Engineer: The target, a heavy metal sensor histidine kinase from Pseudomonadota or possibly one domain of it, has this sequence: MKVLPMTWQRLVNDAGQTCPRCRDTGSEVQAAVERLRQALAPLGVEPQLQTQELSEATFLAEPVVSNRILINGEPIEHWLGAQTGTSPCCEQCGDNECRTLAMDGQTYEVIPQALIVRAGLIAATRMLDSTLPS

The starting binder is this antibody Fv: VH: QVQLQQSGPELVKPGASVKISCKASGYGSTRYTMNWVKQRPGQGLEWIGRIFMQKGTTNYSEKFKGKATLTADKSSSTAYMHLSSLTSVDSAVYFCAREEATEDDPFDTWYWGQGTSVTVSS VL: DILLTQSPAILSVSPGERVSLSCRASQSIYNSLHWYQQRTNGSPRPLIKYASNLESGIPSRFSGSGSGTDFTLNINSVESEDIADYFCQQIARLPYTFGAGTKLELK

Folding the sequences together gives this model.
């Protein structure tokens, strides 16, 4: 069984809370991982999700790491051919900027599970191809 | 299971102050916020403010600045709300509500106390 | 402040009916909306967190949907124990706010 590592990274406050739109992405990630588990089982690939909380210090050093999804070590934007951007988070997170995903003329503040599933399938296929003799 | 126990009913005269306590049991963690909510008879709910139990940081609804003061004793897992200069509009039931996320459930869960009735009578 | 508008204010039903309660936000709150049930002299009882996540111990006849500004609480087949007030709450922006509630009563 091969493992497809997935990580969702988010800034949290002193109570472990993240901003509302990052929370929505978290919901989409959890749904996507379950769909990927079902789709990849026949291929002998198991997605494993790690949810990672980010400190304020880490966030201030590199603000776009919040609400980032890594699949097999690469950002989701890599797998999709998408662009990373920012937009203002929520009022309760102060004046911080949060990550956006842009592709095909659309900008996503909440990353939909359909895009996460697509990226996971691409990454899994590439992982399996890299283990074949060539 | 998280349980919250609030202090008992208060009957006070106008101009007085009260201090309501809310003690949490279950977890030993201080990684949560305690929210306070007012409900007047037959009316809806109003958020007063919150306190981060770990650092004591607070946020207040503008309506309740100067009326309510939130404090915490994290060693006893107890939050307090002090209400000052009470008048008849302050007669209400006051709830505490613990808001926390866990590693296994990243969606914050709210746990409510039983409420504390404050009656201001002349 | 974010205004939550609940409709209807009062809903009269017979047991077994399917009901839908509306909560509309004055601006986007993403999925940061909770639903509560409150019986006379009781504390708010969490039903649904984050628009659609059923709380532990809540019967499956309850469900929630929506995001952004328009949210719905559904009760698939009302039972007599469901007679209560129902409130929505947004937790997207400070100050947190509540809707005025919908009173569910028997015909």
């Amino acid at each position: 069984m091969k493992v497809l590592p997935m990580t969702w990274q988010r800034l949290v406050n002193d109570a472990g809370q993240t901003c509302p739109r990052c929370r929505d992405t978290g919901s989409e990630v959890q749904a996507a991982v379950e769909r990927l588990r079902q789709a990849l089982a026949p291929l002998g690939v198991e997605p494993q999700l790690q949810t990672q909380e980010l400190s304020e210090a880490t966030f201030l050093a590199e603000p776009v790491v919040s609400n980032r999804i890594l699949i097999n070590g690469e950002p989701i934007e890599h797998w999709l051919g998408a662009q990373t951007g920012t937009s203002p988070c929520c009022e309760q997170c102060g004046d911080n900027e949060c990550r956006t995903l842009a592709m095909d003329g659309q900008t996503y503040e909440v990353i939909p599970q359909a895009l996460i599933v697509r990226a996971g399938l691409i990454a899994a296929t590439r992982m399996l191809d890299s283990t074949l003799p060539s | 299971q998280v349980q919250l126990q609030q202090s008992g009913p208060e009957l006070v005269k106008p101009g007085a102050s009260v201090k309501i306590s809310c003690k949490a049991s279950g977890y030993g963690s201080t990684r949560y916020t305690m929210n306070w909510v007012k409900q007047r008879p037959g009316q809806g709910l109003e958020w007063i403010g919150r306190i981060f139990m770990q650092k004591g940081t607070t946020n207040y609804s503008e309506k309740f600045k100067g009326k309510a003061t939130l404090t915490a004793d994290k060693s006893s897992s107890t939050a307090y709300m002090h209400l000052s200069s009470l008048t008849s509009v302050d007669s209400a039931v006051y709830f505490c509500a613990r808001e926390e996320a866990t590693e296994d459930d990243p969606f914050d869960t709210w746990y409510w106390g039983q409420g504390t009735s404050v009656t201001v009578s002349s | 402040d974010i205004l939550l508008t609940q409709s209807p204010a009062i809903l009269s039903v017979s047991p077994g009916e399917r009901v839908s309660l509306s909560c509309r936000a004055s601006q986007s709150i993403y999925n940061s909306l909770h639903w509560y049930q409150q019986r006379t002299n009781g504390s708010p009882r969490p039903l649904i967190k984050y628009a659609s996540n059923l709380e532990s111990g809540i019967p499956s006849r309850f469900s929630g949907s929506g995001s952004g500004t328009d949210f719905t609480l559904n009760i698939n087949s009302v039972e007599s124990e469901d007679i209560a007030d129902y409130f929505c709450q947004q937790i997207a922006r400070l100050p947190y706010t509540f809707g005025a509630g919908t009173k569910l009563e028997l015909k």

Where do they meet?

Analyst: The site includes the target's Asn13 to Gln17 loop, a helical stretch from Pro20 to Gln30, and neighboring strands and loops. H: and L: mark the binder's heavy and light chains, numbered sequentially; target residues have no prefix. All the complexes are models, so every binding outcome is a prediction. Each step is compared with the reference, the best design so far.

Engineer: What does H:Pro106Phe do, in CDR-H3?

Analyst: The proline only grazes Arg10 and Gln30. The replacement is computed to be about neutral, so the reference stays. Phenylalanine packs against Trp8, Gly26, Gln30, Leu49 and Thr51, and its backbone hydrogen-bonds to Arg23, yet these contacts bring no clear gain.

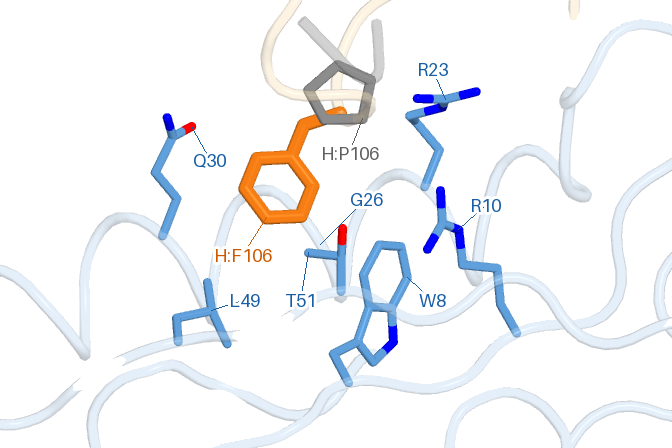
H:Pro106Phe near Trp8, Gln30 and Thr51, with the old side chain gray, the new one orange and target residues blue. These views use one predicted model apiece and draw its polar contacts as dashes; the text counts only contacts that most of the models share.

Engineer: And H:Phe107Ile in CDR-H3 with L:Tyr96Ala in CDR-L3?

Analyst: H:Phe107 rests against Arg23, while L:Tyr96 brushes Gln92. The pair is computed to be strongly unfavorable and is dropped. No reliable pose emerges; losing either aromatic ring could remove support.

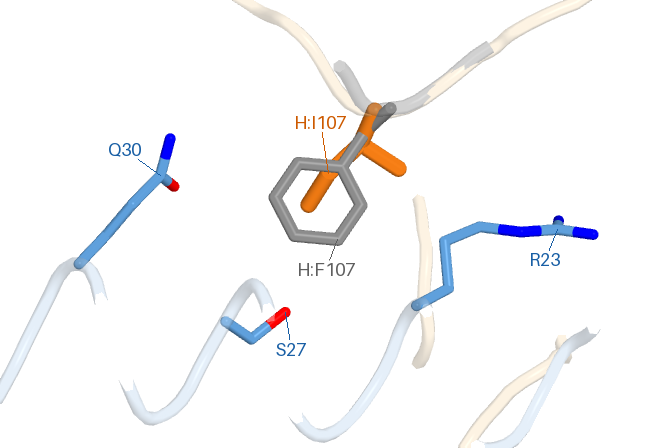
H:Phe107Ile overlaid on the reference pose, near Arg23 and Ser27.

Engineer: What about L:Arg93Leu, in CDR-L3?

Analyst: The arginine hardly reaches Cys90 and Glu91. Replacing it is computed to be very unfavorable, with no dependable pose, so it stays. Its charge may complement Glu91 at a distance.

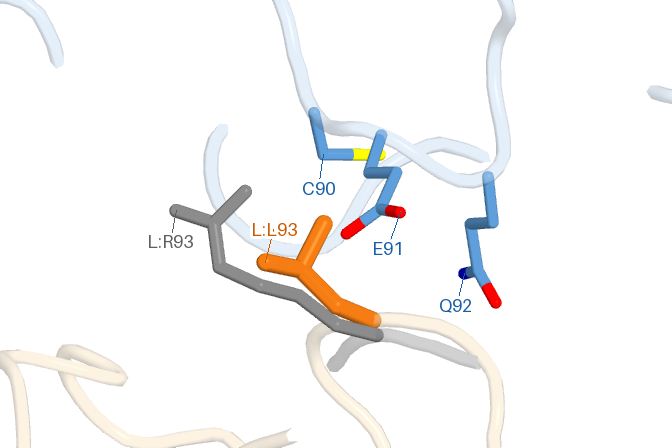
L:Arg93Leu overlaid on the reference pose, near Cys90 and Glu91.

Engineer: Suppose H:Ala101Ile, L:Tyr30Phe, L:Asn31Gly and L:Tyr96Leu come together?

Analyst: In CDR-L1, L:Tyr30 lies against Pro20, Arg21, Asp24 and Val110, and L:Asn31 hydrogen-bonds to Asp24. H:Ala101, in CDR-H3, skims Ala15 and Gly16, as L:Tyr96 does Gln92. Computed to be highly unfavorable, the set is discarded. Its placement is uncertain; stripping polar groups near Asp24 is one possible cause.

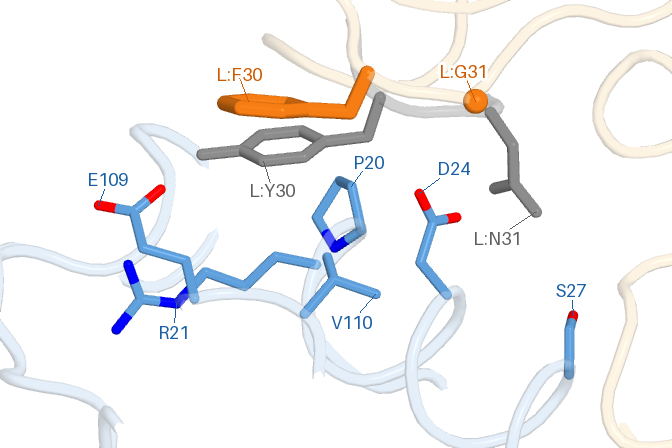
L:Tyr30Phe and L:Asn31Gly overlaid on the reference pose, near Pro20 and Asp24.

Engineer: How does H:Arg31Trp in CDR-H1 fare with L:Ala92Ser in CDR-L3?

Analyst: H:Arg31 packs against Ala15 and forms a salt bridge with Glu53; L:Ala92 sits on Pro20. The combination is computed to be sharply unfavorable and is set aside. There is no trustworthy pose, but tryptophan cannot supply that charge, and serine makes a nonpolar contact polar.

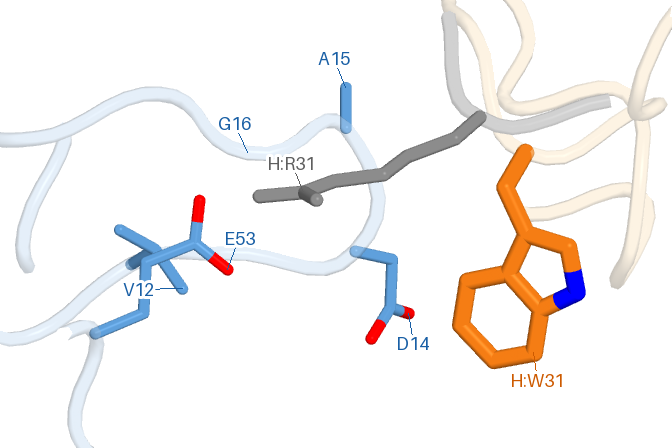
H:Arg31Trp overlaid on the reference pose, near Ala15 and Glu53.

Engineer: What of H:Phe52Tyr, H:Glu99Asp, H:Asp108Asn and L:Tyr96Arg?

Analyst: H:Phe52, in CDR-H2, covers Asn13, Asp14 and Ala15. In CDR-H3, H:Glu99 hydrogen-bonds to Gln17, which H:Asp108 just touches; L:Tyr96 brushes Gln92. This step is computed to be very unfavorable, leaving the reference unchanged. No convincing pose forms. The shorter aspartate might miss Gln17, though any replacement could be responsible.

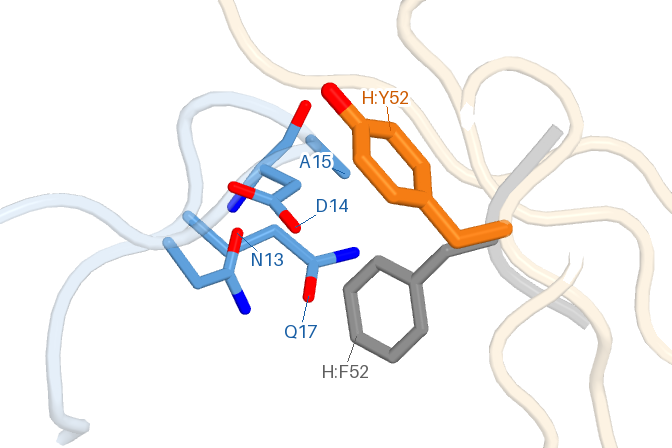
H:Phe52Tyr overlaid on the reference pose, near Asn13, Asp14 and Ala15.

Engineer: And H:Arg31Ile with L:Tyr50Lys, in CDR-L2?

Analyst: H:Arg31 pairs with Glu53, and L:Tyr50 leans on Arg23. Together the replacements are computed to be strongly unfavorable, and neither is kept. The pose is unresolved, but losing a salt bridge and putting lysine beside arginine could both hurt.

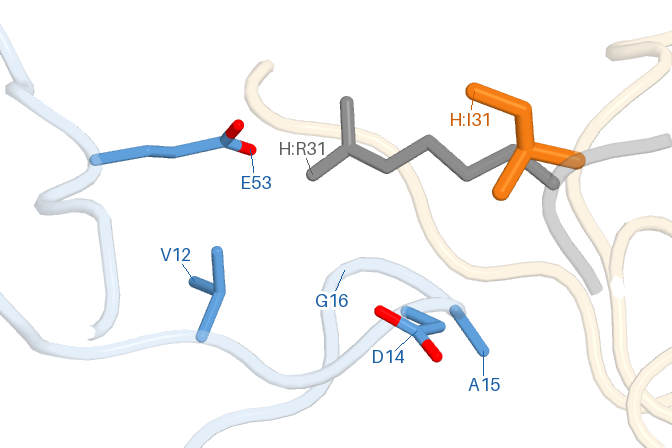
H:Arg31Ile overlaid on the reference pose, near Ala15 and Glu53.

Engineer: What happens with H:Tyr32Ala, in CDR-H1?

Analyst: The tyrosine makes only glancing contact with Ala15. Alanine is computed to be highly unfavorable, with no settled pose, so tyrosine remains. Target contacts don't explain this; the ring may brace the binder's loops.

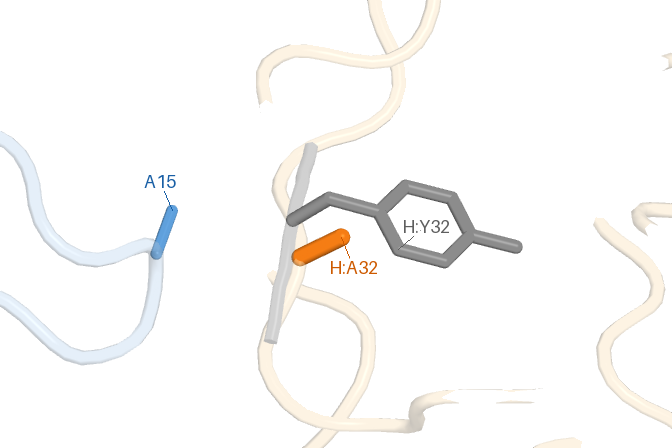
H:Tyr32Ala beside Ala15.

Engineer: How about H:Phe52Met with L:Asn31Lys?

Analyst: The phenylalanine covers Asn13 to Ala15, and the asparagine hydrogen-bonds to Asp24. The pair is computed to be favorable and becomes the reference. Methionine retains Asn13 and Asp14, lysine keeps packing and a backbone hydrogen bond with Asp24, and H:Thr57 gains a hydrogen bond to Asp14. Positive charge plausibly suits the acidic helix face, though this step cannot divide the credit.

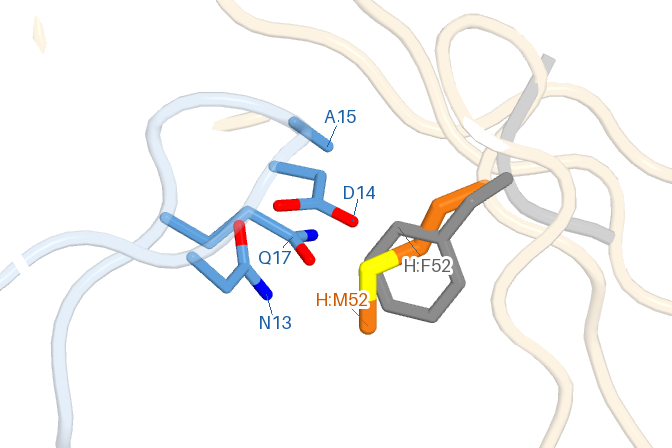
H:Phe52Met near Asn13, Asp14 and Ala15.

Engineer: What about H:Gln54Lys, H:Ala101Ser, H:Pro106Phe and L:Ile91Thr?

Analyst: H:Gln54, in CDR-H2, grazes Asp14, and the H:Pro106 backbone now hydrogen-bonds to Arg23. Neither H:Ala101 nor L:Ile91, in CDR-L3, has a lasting target contact. The set is computed to be favorable and carries forward. Lysine packs against Asp14, and phenylalanine against Trp8, Gly26, Gln30 and Thr51. Serine skims Ala15 to Gln17, and threonine Pro20 and Gln92. H:Asp108 gains a salt bridge with Arg23, while H:Thr57 loses its bond. Charge matching and broader packing may work together, since phenylalanine alone is neutral in the starting design.

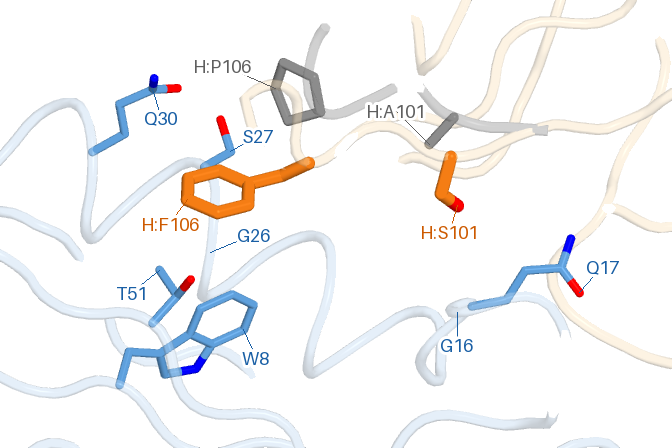
H:Pro106Phe and H:Ala101Ser, with Trp8, Gln17, Gln30 and Thr51.

Engineer: And the reversal H:Ser101Ala?

Analyst: Serine lightly touches Ala15, Gly16 and Gln17. The change is computed to be roughly neutral, and the reference keeps serine. Alanine has no persistent contact and the H:Asp108 salt bridge disappears, suggesting that neither serine nor that bridge contributes much.

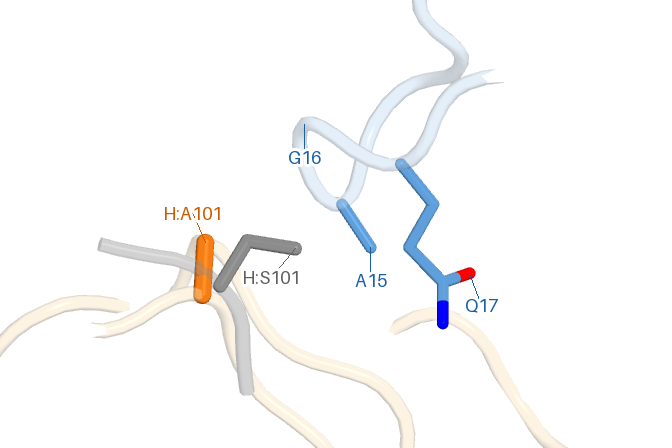
H:Ser101Ala near Ala15, Gly16 and Gln17.

Engineer: Take H:Arg31Lys, H:Arg50Leu, L:Lys31Phe and L:Tyr50Phe. What follows?

Analyst: H:Arg31 holds Glu53, L:Lys31 holds Asp24, and L:Tyr50 meets Arg23. H:Arg50, in CDR-H2, brushes Asn13, Gln17 and Gln92. The group is computed to be sharply unfavorable and is not retained. No reliable pose appears; removing positive charge near Asp24 is one candidate reason.

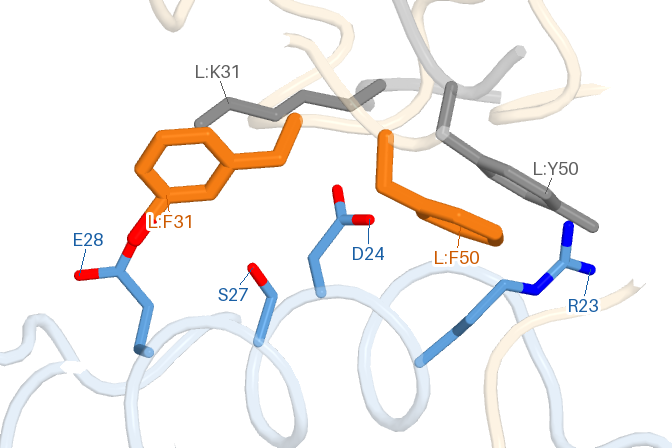
L:Lys31Phe and L:Tyr50Phe near Arg23, Asp24 and Glu28.

Engineer: What does L:Lys31Asn do alone?

Analyst: Lysine packs against Asp24, with a backbone hydrogen bond. Restoring asparagine is computed to be very unfavorable, so lysine stays. Asparagine scarcely reaches Asp24, and L:Tyr30 loses a hydrogen bond to Glu109. In this background, lysine's length and charge probably help seat CDR-L1.

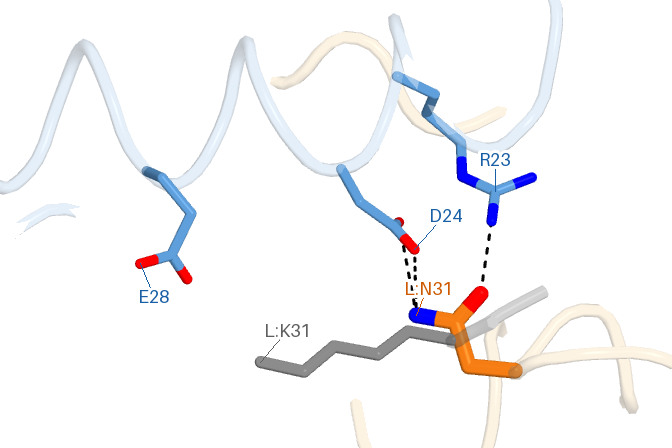
L:Lys31Asn near Arg23, Asp24 and Glu28.

Engineer: And H:Trp110Thr, in CDR-H3?

Analyst: The tryptophan has no regular target contact. Its replacement is computed to be favorable, giving a new reference. Threonine has none either, while H:Phe107 loses packing against Ser27 and H:Asp108 a hydrogen bond to Gln17. Contacts don't account for the gain; perhaps the loop settles differently.

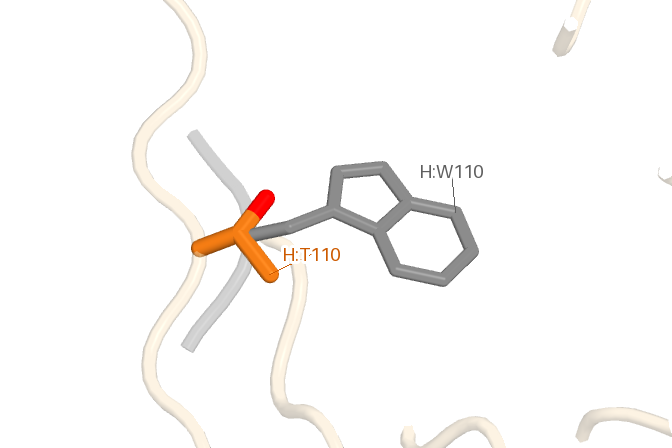
H:Trp110Thr, with no target residue close enough to draw.

Engineer: What about H:Arg31His?

Analyst: Arginine still meets Ala15 and Glu53. Histidine is computed to be strongly unfavorable and is not adopted. It merely grazes Asp14 and Ala15, and H:Lys54 comes off Asp14, although H:Asp105 gains a backbone hydrogen bond to Arg23. Shorter and mostly uncharged, histidine likely cannot stand in for arginine at Glu53.

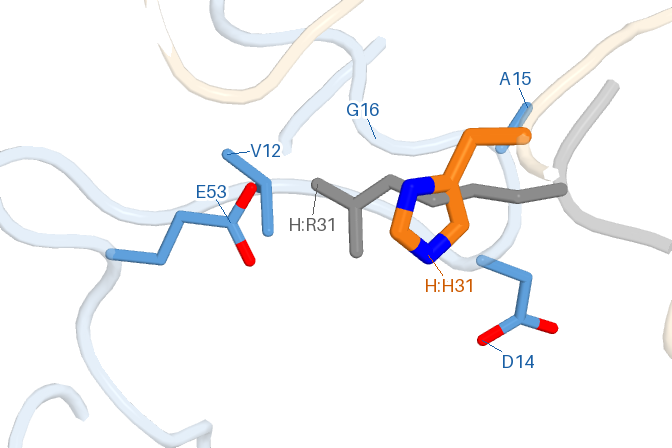
H:Arg31His near Asp14, Ala15 and Glu53.

Engineer: And H:Arg31Lys with L:Lys31Phe, L:Ala92Leu and L:Tyr96Leu?

Analyst: H:Arg31 pairs with Glu53, and L:Lys31 now bridges to Glu28 besides holding Asp24. L:Ala92 rests on Pro20, and L:Tyr96 brushes Gln92. The step is computed to be highly unfavorable, so the reference stands. Without a dependable pose, lost charge pairing at Glu28 and crowding at Pro20 are only possibilities.

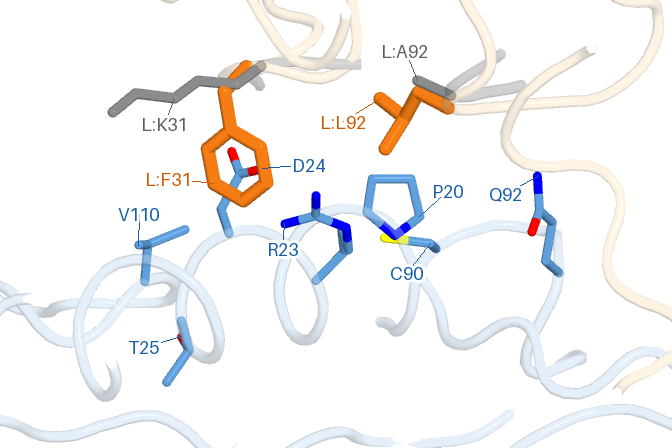
L:Lys31Phe and L:Ala92Leu overlaid on the reference pose, near Pro20 and Asp24.

Engineer: Which design is best overall?

Analyst: The one carrying H:Phe52Met, H:Gln54Lys, H:Ala101Ser, H:Pro106Phe, H:Trp110Thr, L:Asn31Lys and L:Ile91Thr. It is computed to be far more favorable than the start, with a confidently modeled interface: VH: QVQLQQSGPELVKPGASVKISCKASGYGSTRYTMNWVKQRPGQGLEWIGRIMMKKGTTNYSEKFKGKATLTADKSSSTAYMHLSSLTSVDSAVYFCAREESTEDDFFDTTYWGQGTSVTVSS VL: DILLTQSPAILSVSPGERVSLSCRASQSIYKSLHWYQQRTNGSPRPLIKYASNLESGIPSRFSGSGSGTDFTLNINSVESEDIADYFCQQTARLPYTFGAGTKLELK

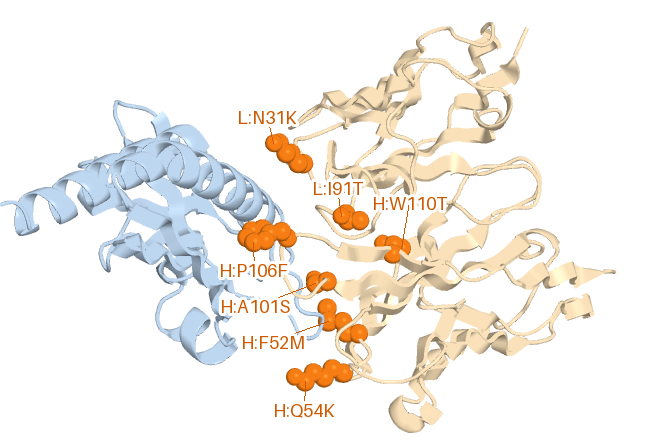
The final complex, with the target pale blue, the binder pale orange and side chains that differ from the start as orange spheres.

Engineer: So what does this target want from a binder?

Analyst: The predictions favor long, positive side chains facing its acidic residues, most clearly H:Arg31 at Glu53 and L:Lys31 at Asp24 and Glu28. H:Lys54 and H:Lys55 lie against Asp14, while H:Asp105 pairs with Arg10 and H:Glu99 hydrogen-bonds to Gln17.

The favored design also packs aromatic rings against the target: H:Phe106 at Trp8 and its neighbors, L:Tyr30 at Pro20 and Val110, and L:Tyr50 at Arg23. H:Met52 meets Asn13, small L:Ala92 fits against Pro20, and CDR-L3 makes backbone hydrogen bonds with Glu91 and Gln92. Most of these roles are not tested singly.

The predictions favor a small residue over tryptophan for H:Thr110, and argue against shortening and neutralizing H:Arg31 or L:Lys31. They also warn against stripping H:Tyr32 or L:Arg93, however slight their contacts look.